Designing a minibinder against a Diaporthe Cyanovirin-N domain-containing protein

The target is a Cyanovirin-N domain-containing protein from Diaporthe.

Target sequence: MSNLIFFLLLFSLAAANLGSYQNFTFSCESIYSFGEEHRNISAVCRRDAVVSHLDLNDCIGNVQGQLVCSNQNYLNTCWDCNFTQLAIHEPAWLECNCDTNDGIDMRVAKNLNDCVGNDDGQLRC

Starting binder sequence: DSKIFEGLDPKSPEARERMIKVIFSDAFVEFMQNALREEQGMEASRDKVIEVVGMLYEANPAQTLDALAEALEELQ

Co-folded model of the target and the binder:
């Protein structure tokens, strides 16, 4: 079996098992953050150049000083946040100081490809 | 240009950059959409093709680049 034929099978299996929004930086361009604490992200995820926006506060929470996907309201207990992407289509990172329940804060980071996907041109989490 | 990955470490930044250029091309995406339809009975959007190929590259770079090279050979 050629490598390509087998790869098409792997593709179909992987596509059938996607259950969460992930890996948006592979299919989105012109990614930037805006707003207070860099909480909003903007990207172009379809060739029709429609810009999509997503508020990361709706996607991410702080659980004992860890940024957790499929959660919310990390900004209630995180601050001094920064957004970085080193090159086009590379992972994008959210980095913040976050409280723990023990009265200690920690500098933590999250790969946003774990939390955010492109659903037919719309950023989603 | 089916040989654009020859001699490269599949995990290297250069290989990744070249892989990204391939999967964003209209010709590759249309080829994959047609091939998926014919071989797997699957309709896949452009975004889905790019995202899933990218995901498979992260899981197995060497295998993915081999498949991309074959696809590019078919396009020539």
């Amino acid at each position: 079996m050629s490598n390509l034929i087998f790869f098409l099978l792997l593709f179909s299996l992987a596509a059938a098992n996607l259950g969460s929004y992930q890996n948006f930086t592979f299919s989105c361009e012109s990614i930037y953050s805006f707003g207070e604490e860099h909480r909003n992200i903007s990207a172009v995820c379809r060739r029709d150049a429609v810009v999509s926006h997503l508020d990361l506060n709706d996607c991410i929470g702080n659980v004992q000083g860890q940024l957790v996907c499929s959660n919310q309201n990390y900004l209630n207990t995180c601050w001094d946040c920064n957004f970085t992407q080193l090159a086009i289509h590379e992972p994008a990172w959210l980095e913040c100081n976050c409280d723990t329940n023990d009265g200690i804060d920690m500098r933590v980071a999250k790969n946003l490809n774990d939390c955010v996907g492109n659903d037919d041109g719309q950023l989603r989490c | 240009d089916s040989k654009i990955f020859e001699g490269l470490d599949p995990k290297s930044p250069e290989a990744r950059e070249r892989m990204i250029k391939v999967i964003f091309s209209d010709a590759f995406v249309e080829f994959m959409q047609n091939a998926l339809r014919e071989e797997q009975g699957m309709e896949a959007s452009r975004d889905k093709v790019i995202e899933v190929v990218g995901m498979l590259y992260e899981a197995n770079p060497a295998q993915t680049l081999d498949a991309l090279a074959e696809a590019l050979e078919e396009l020539q």

Every structure and binding outcome here is a computer prediction, not a measurement.

The starting binder is our baseline, and its Asp66, in helix 4, only grazes target Asn3. Can you tell me whether binding gets worse or better with the D66V variant?

Result: Most likely neither, according to the prediction. The valine rests against target Asn3, which also gains a hydrogen bond from binder Glu70, but binder Met55 loses target Leu18. The baseline stays.

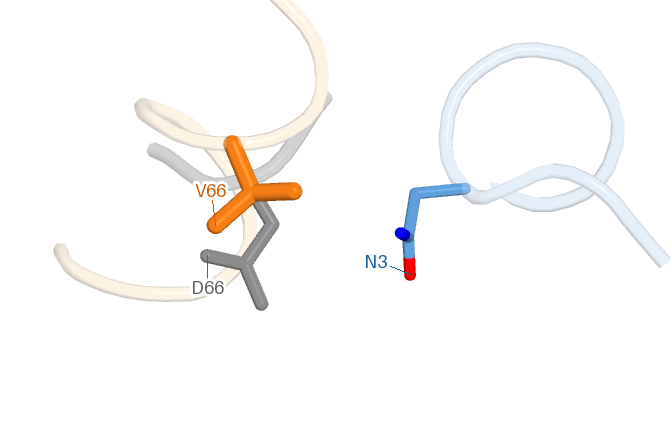
D66V beside target Asn3, with the old side chain gray, the new one orange and the target's residues blue. The close-ups each come from a single predicted structure, whose polar contacts are dashed; only those that persist from model to model count as bonds in the text.

Binder Glu51, in helix 3, lies against target Ser27 and hydrogen-bonds to it. Is E51A an upgrade?

Result: No, more of a predicted sidegrade, and we leave it behind. Alanine merely brushes target Gln22, Asn23 and Phe26. In this baseline, the bond to Ser27 seems dispensable.

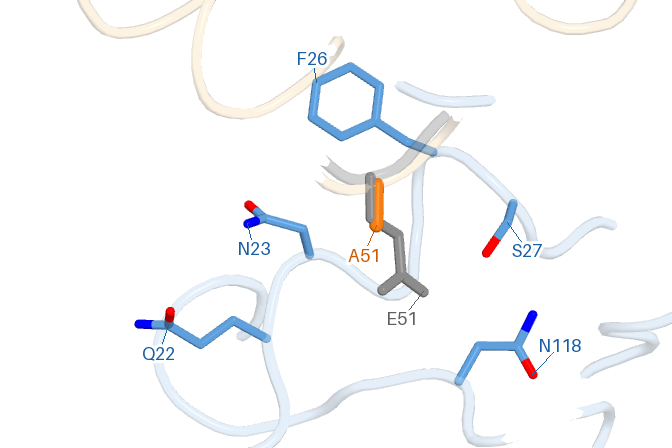
E51A with target Gln22, Asn23, Phe26 and Ser27.

Binder Asp47, also in helix 3, touches and hydrogen-bonds to target Asn118, close to the like charge of target Asp120. How does D47P change affinity for the target?

Result: It probably leaves the computed affinity unchanged, so Asp47 stays. Proline still touches Asn118. Losing the hydrogen bond may be offset by relief from charge repulsion.

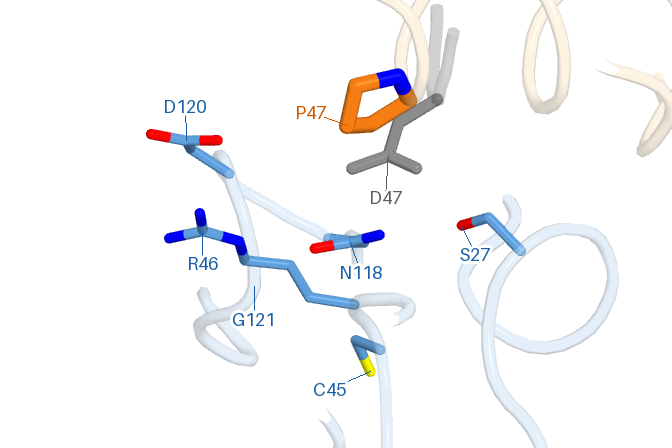
D47P with target Ser27, Asn118 and Asp120.

Return to binder Asp66 and its faint contact with target Asn3. Does binding get worse or better with D66N?

Result: Neither is expected, and the baseline holds. Asparagine's contact with Asn3 is just as faint. Since charged, neutral polar and hydrophobic side chains fare alike, this position probably contributes little.

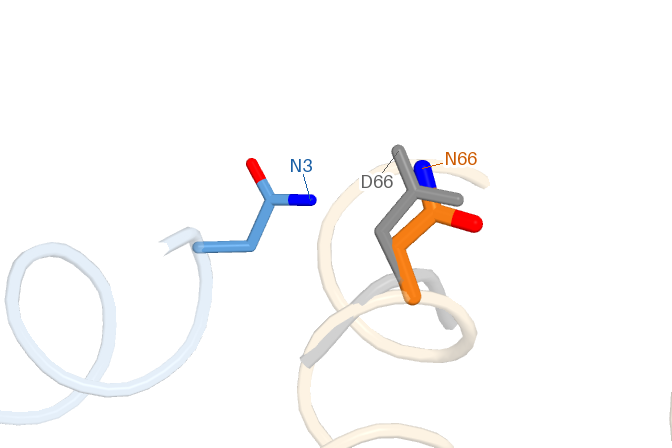
D66N beside target Asn3.

Binder Gln40, in helix 2, lies along Leu8, Leu9 and Ser12 of a target helix and hydrogen-bonds to the serine. Is Q40I an upgrade?

Result: No, it is modelled as a sidegrade and is not kept. Isoleucine retains the leucines and gives up Ser12. Perhaps its hydrophobic surface suits them well enough to cover the loss.

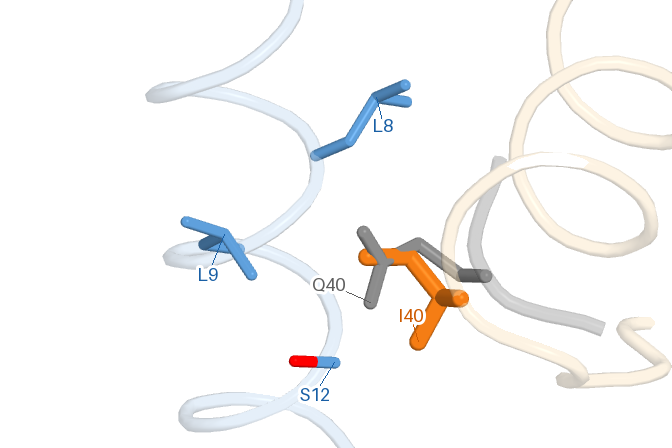
Q40I with target Leu8, Leu9 and Ser12.

In helix 1, binder Phe24 sets its ring against target Phe26, Ser27 and His89. How does F24K change affinity?

Result: It probably raises it, the prediction says, and this variant becomes the baseline. Lysine stays against His89 and forms a salt bridge with target Glu29. Elsewhere, binder Met55 gains target Asn23 and binder Val52 loses target Ala15. The likely advantage is that lysine offers both a hydrocarbon stem for packing and a positive tip for an acid the ring could not pair with.

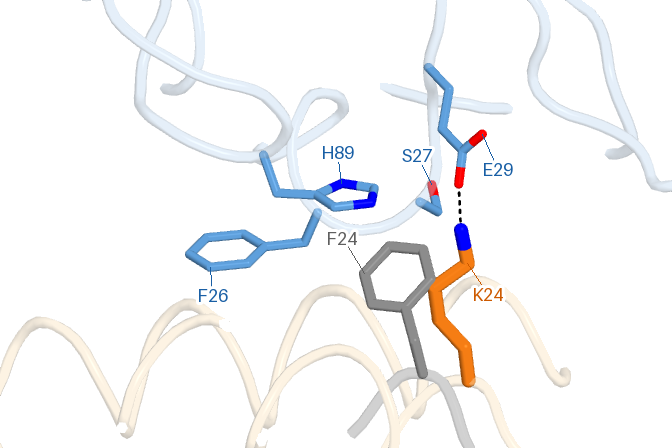
F24K with target Phe26, Ser27, Glu29 and His89.

In this baseline, binder Glu51 touches target Asn23 and hydrogen-bonds to target Ser27 and the backbone of target Asn118. Can you tell me, please, whether binding gets worse or better with E51L?

Result: Worse, most likely, as modelled, so we keep Glu51. Leucine turns to target Leu18 and Gln22, and binder Asp47 also loses its hydrogen bond to Asn118. Alanine is tolerated in the earlier baseline, so missing hydrogen bonds may not be the whole explanation. A larger greasy group may also disturb this polar patch.

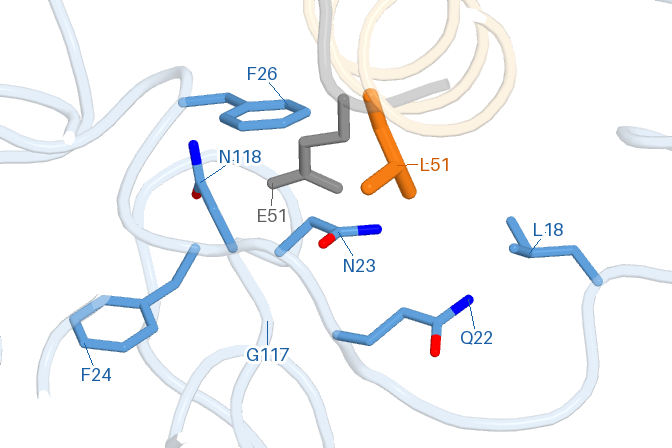
E51L with target Leu18, Gln22, Asn23 and Asn118.

Binder Met55, a turn further along helix 3, nestles against target Ala14, Leu18 and Asn23. Is M55I an upgrade?

Result: No, a predicted downgrade, and Met55 stays. Isoleucine keeps Leu18 and Asn23 but misses Ala14, while binder Glu51 loses its contact with Asn23 and its bond to target Ser27. A shorter, branched side chain may fit less comfortably than flexible methionine.

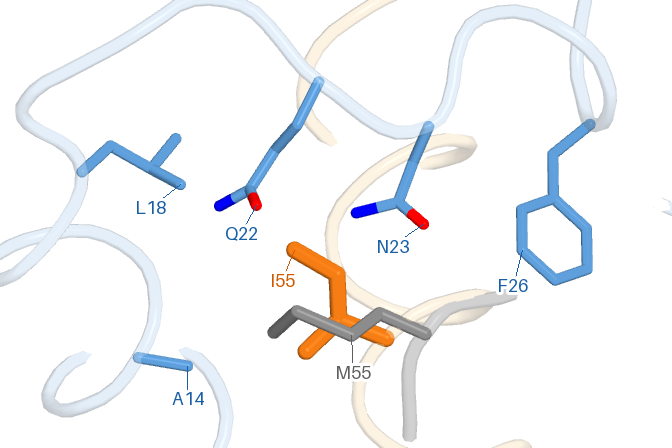
M55I with target Ala14, Leu18 and Asn23.

Binder Ile4 sits in a loop and makes no lasting contact with the target. What does I4V do to affinity?

Result: Probably nothing, by the prediction, and the baseline is unchanged. Valine does not engage the target either, as we might expect from a small trim outside the interface.

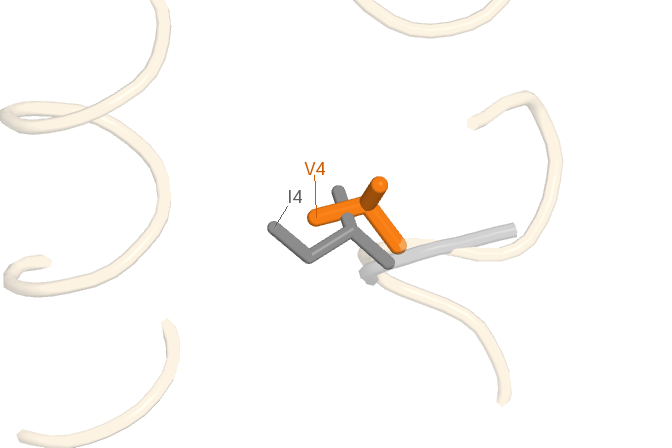
I4V, with no target residue near enough to draw.

Binder Arg16, in helix 1, leans on target Phe26 and Glu90, forms a salt bridge with that glutamate and hydrogen-bonds to the backbone of target His89. Does binding get worse or better with R16N?

Result: Predicted binding gets far worse, and we keep Arg16. Asparagine has no steady hold on the target, and binder Lys24 slips off His89 too. Arginine's reach and positive charge appear to secure this helix to the target loop.

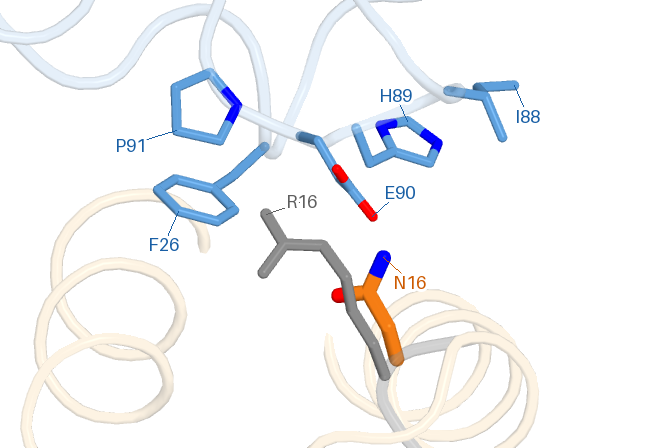
R16N with target Phe26, His89 and Glu90.

Back in helix 2, binder Leu36 touches target Leu8 and Phe11. Is L36F an upgrade?

Result: Yes, a predicted upgrade, and it joins F24K in the baseline. The ring leaves Leu8, keeps Phe11 and extends over target Ser12, Ala15 and Ala16. Binder Glu39 and Gln40 also leave Leu8, gaining Ser12 and Ala16 respectively, while binder Phe31 picks it up. The target's small side chains here plausibly leave room for a broad ring to lie close to the helix.

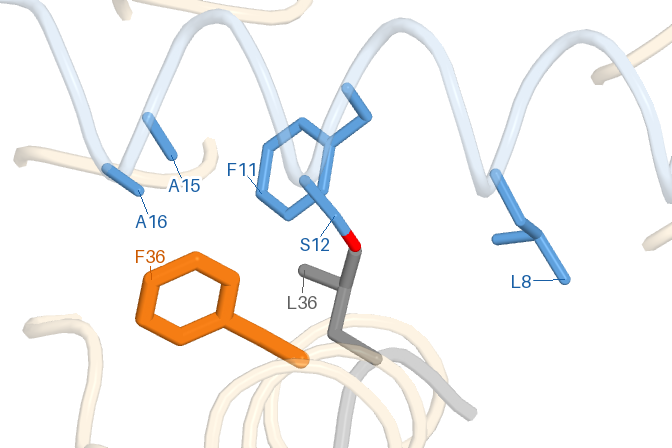
L36F with target Leu8, Phe11, Ser12, Ala15 and Ala16.

Binder Glu51 now touches target Asn23 and Ser27, with hydrogen bonds to that serine and the backbone of target Asn118. How does E51K change affinity?

Result: It lowers the computed affinity sharply, and the mutation is dropped. Lysine loses those bonds and only skims target Ser20, Gln22 and Asn23. Binder Arg16 also loses its bond to target His89. A long, positive side chain that cannot accept hydrogen bonds may suit this site poorly enough to unsettle distant contacts.

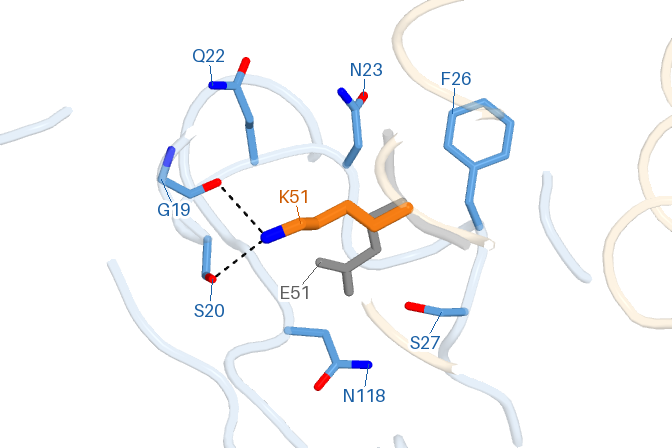
E51K with target Ser20, Gln22, Asn23, Ser27 and Asn118.

Binder Ala67, in helix 4, sits against the ring of target Phe7. Can you tell me whether binding gets worse or better with A67K?

Result: Far worse, the prediction says, so Ala67 stays. The variant cannot be placed reliably on the target, leaving no new contacts to interpret. A reasonable guess is that a long, charged side chain cannot fit a hydrophobic spot occupied by a methyl group.

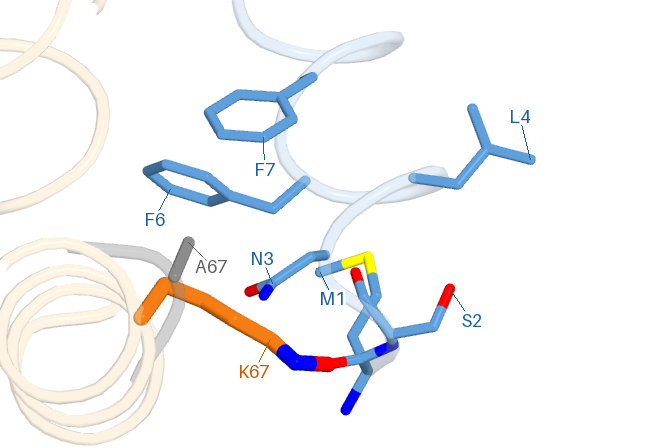
A67K with target Asn3, Leu4, Phe6 and Phe7.

With Phe36 in the binder, its Met55 touches target Leu18 and Asn23. Is M55I an upgrade in this setting?

Result: No, a large downgrade in modelled binding, and it is not kept. Isoleucine holds Leu18 and trades Asn23 for target Gln22. Branching may again be unwelcome, but such modest contact changes do not explain the size of the drop.

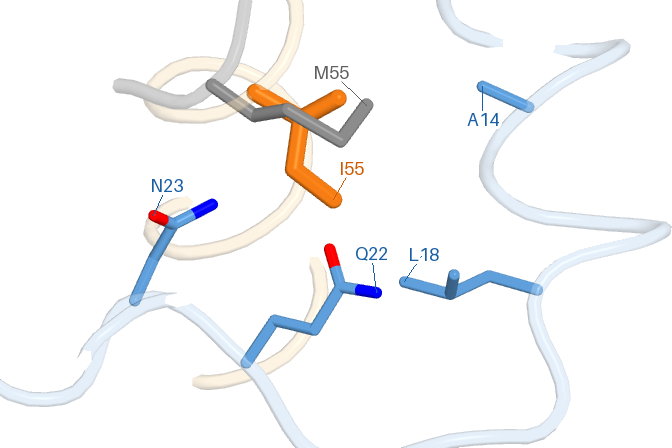
M55I with target Leu18, Gln22 and Asn23.

Binder Ile50, in helix 3, presses against target Phe26 and Ser27. How does I50Q change affinity?

Result: It is expected to lower it, so Ile50 remains. Glutamine makes only glancing contact with the same residues. A polar amide is probably a poorer partner than a hydrocarbon for the target's aromatic ring.

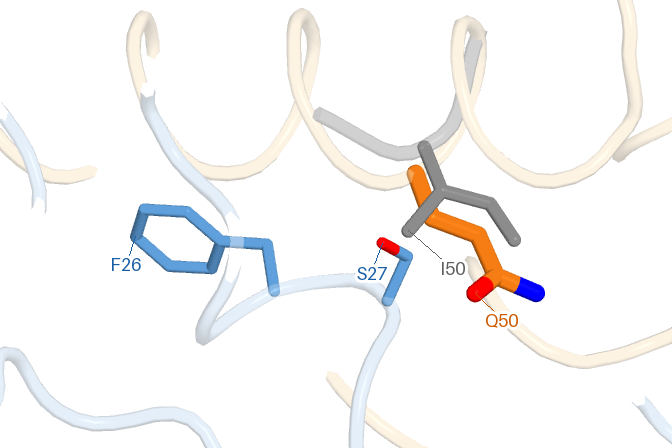
I50Q with target Phe26 and Ser27.

Binder Glu51 still lies against target Asn23 and Ser27, bonding to the serine and the backbone of target Asn118. Does binding get worse or better with E51Q?

Result: Better, most likely, as computed, and the baseline now carries F24K, L36F and E51Q. Glutamine preserves those interactions and also settles against Asn118, while binder Lys48 gains a hydrogen bond to the backbone of target Leu18. Unlike alanine, leucine or lysine, it keeps glutamate's shape and can both donate and accept hydrogen bonds. Being neutral, it may also be easier to bury.

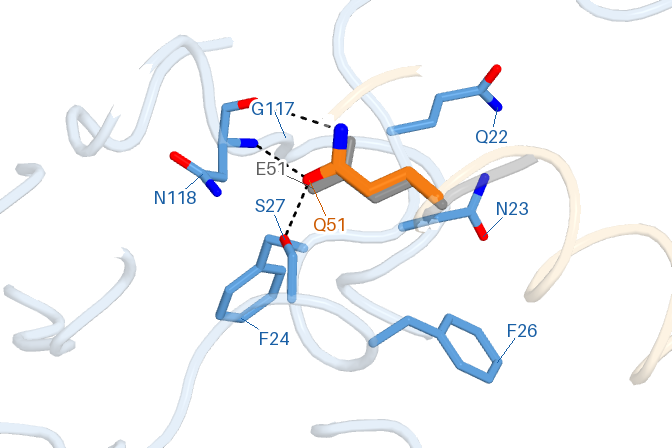
E51Q with target Asn23, Ser27 and Asn118.

Binder Asp47 touches and hydrogen-bonds to target Asn118, and now also bonds to the backbone of target Asp120 despite their like charges. Is D47F an upgrade?

Result: No, a steep predicted downgrade, and Asp47 stays. No trustworthy bound arrangement emerges. Because proline is tolerated in the starting binder, the ring's bulk seems a likelier cause than lost hydrogen bonds alone.

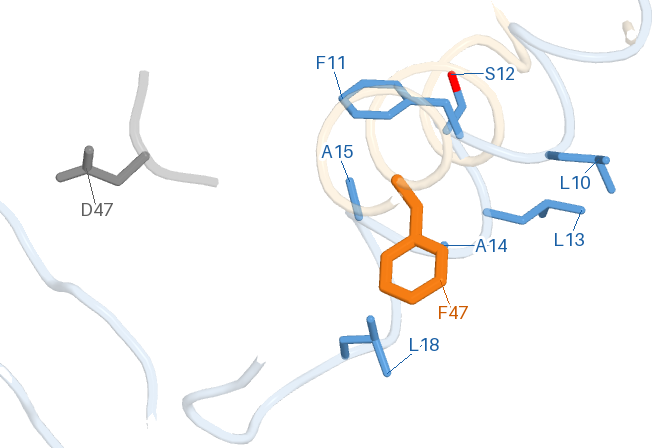
D47F laid onto the baseline's pose, with target Phe11, Ala14, Ala15 and Leu18.

Binder Ala35, in helix 2, touches target Leu8. How does A35F change affinity?

Result: It probably leaves the predicted affinity where it is, and we keep Ala35. The ring still reaches only Leu8, while hydrogen bonds come and go elsewhere. Extra size seems to bring little when it finds no new partner.

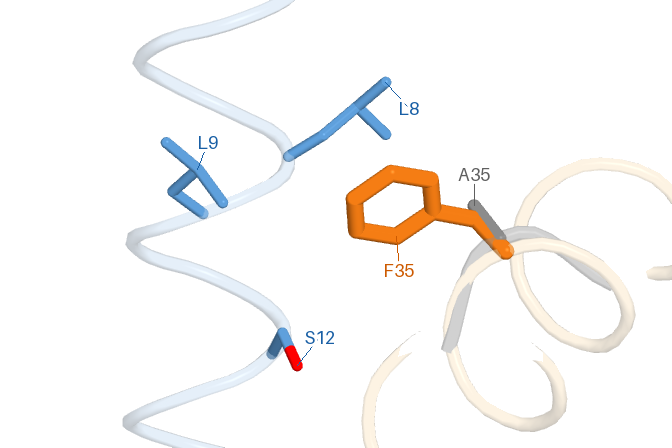
A35F with target Leu8, Leu9 and Ser12.

The best design overall carries F24K, L36F and E51Q. It is predicted to bind far better than the starting binder, with a confidently modelled interface.

Final binder sequence: DSKIFEGLDPKSPEARERMIKVIKSDAFVEFMQNAFREEQGMEASRDKVIQVVGMLYEANPAQTLDALAEALEELQ

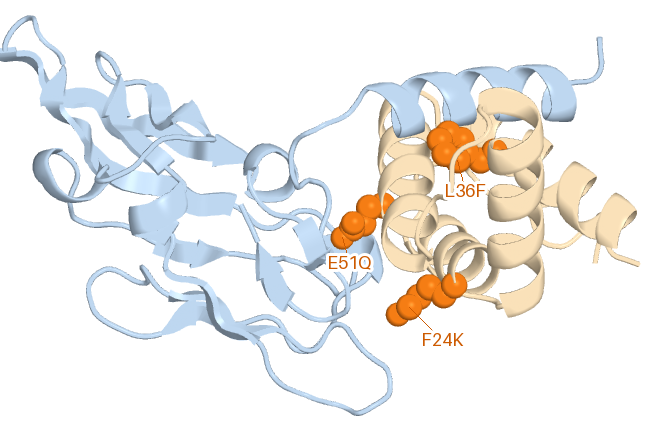
The whole final complex, with the target pale blue, the binder pale orange and the side chains from F24K, L36F and E51Q as orange spheres.

So what does this target want from a binder? Along the target helix bearing Leu4, Phe7, Leu8 and Phe11, the predictions favor a fitted hydrophobic surface, with an aromatic ring at binder position 36 and a small alanine at 67. Binder Phe31, Met32, Val52, Val53 and Leu56 also line this face, though no variant tests them.

Around target Glu29 and Glu90, the predictions favor long, positive side chains, supplied by binder Lys24 and Arg16. On binder helix 3, they favor hydrophobic Ile50 against target Phe26, flexible Met55 against target Leu18 and Asn23, and neutral, hydrogen-bonding Gln51 between target Ser27 and Asn118.

The mutations tried at binder positions 4, 35, 40 and 66 make little computed difference. The predictions argue against shortening binder Arg16 to asparagine, and against a bulky ring at 47, a polar amide at 50, leucine or lysine at 51, branched isoleucine at 55 and lysine at 67.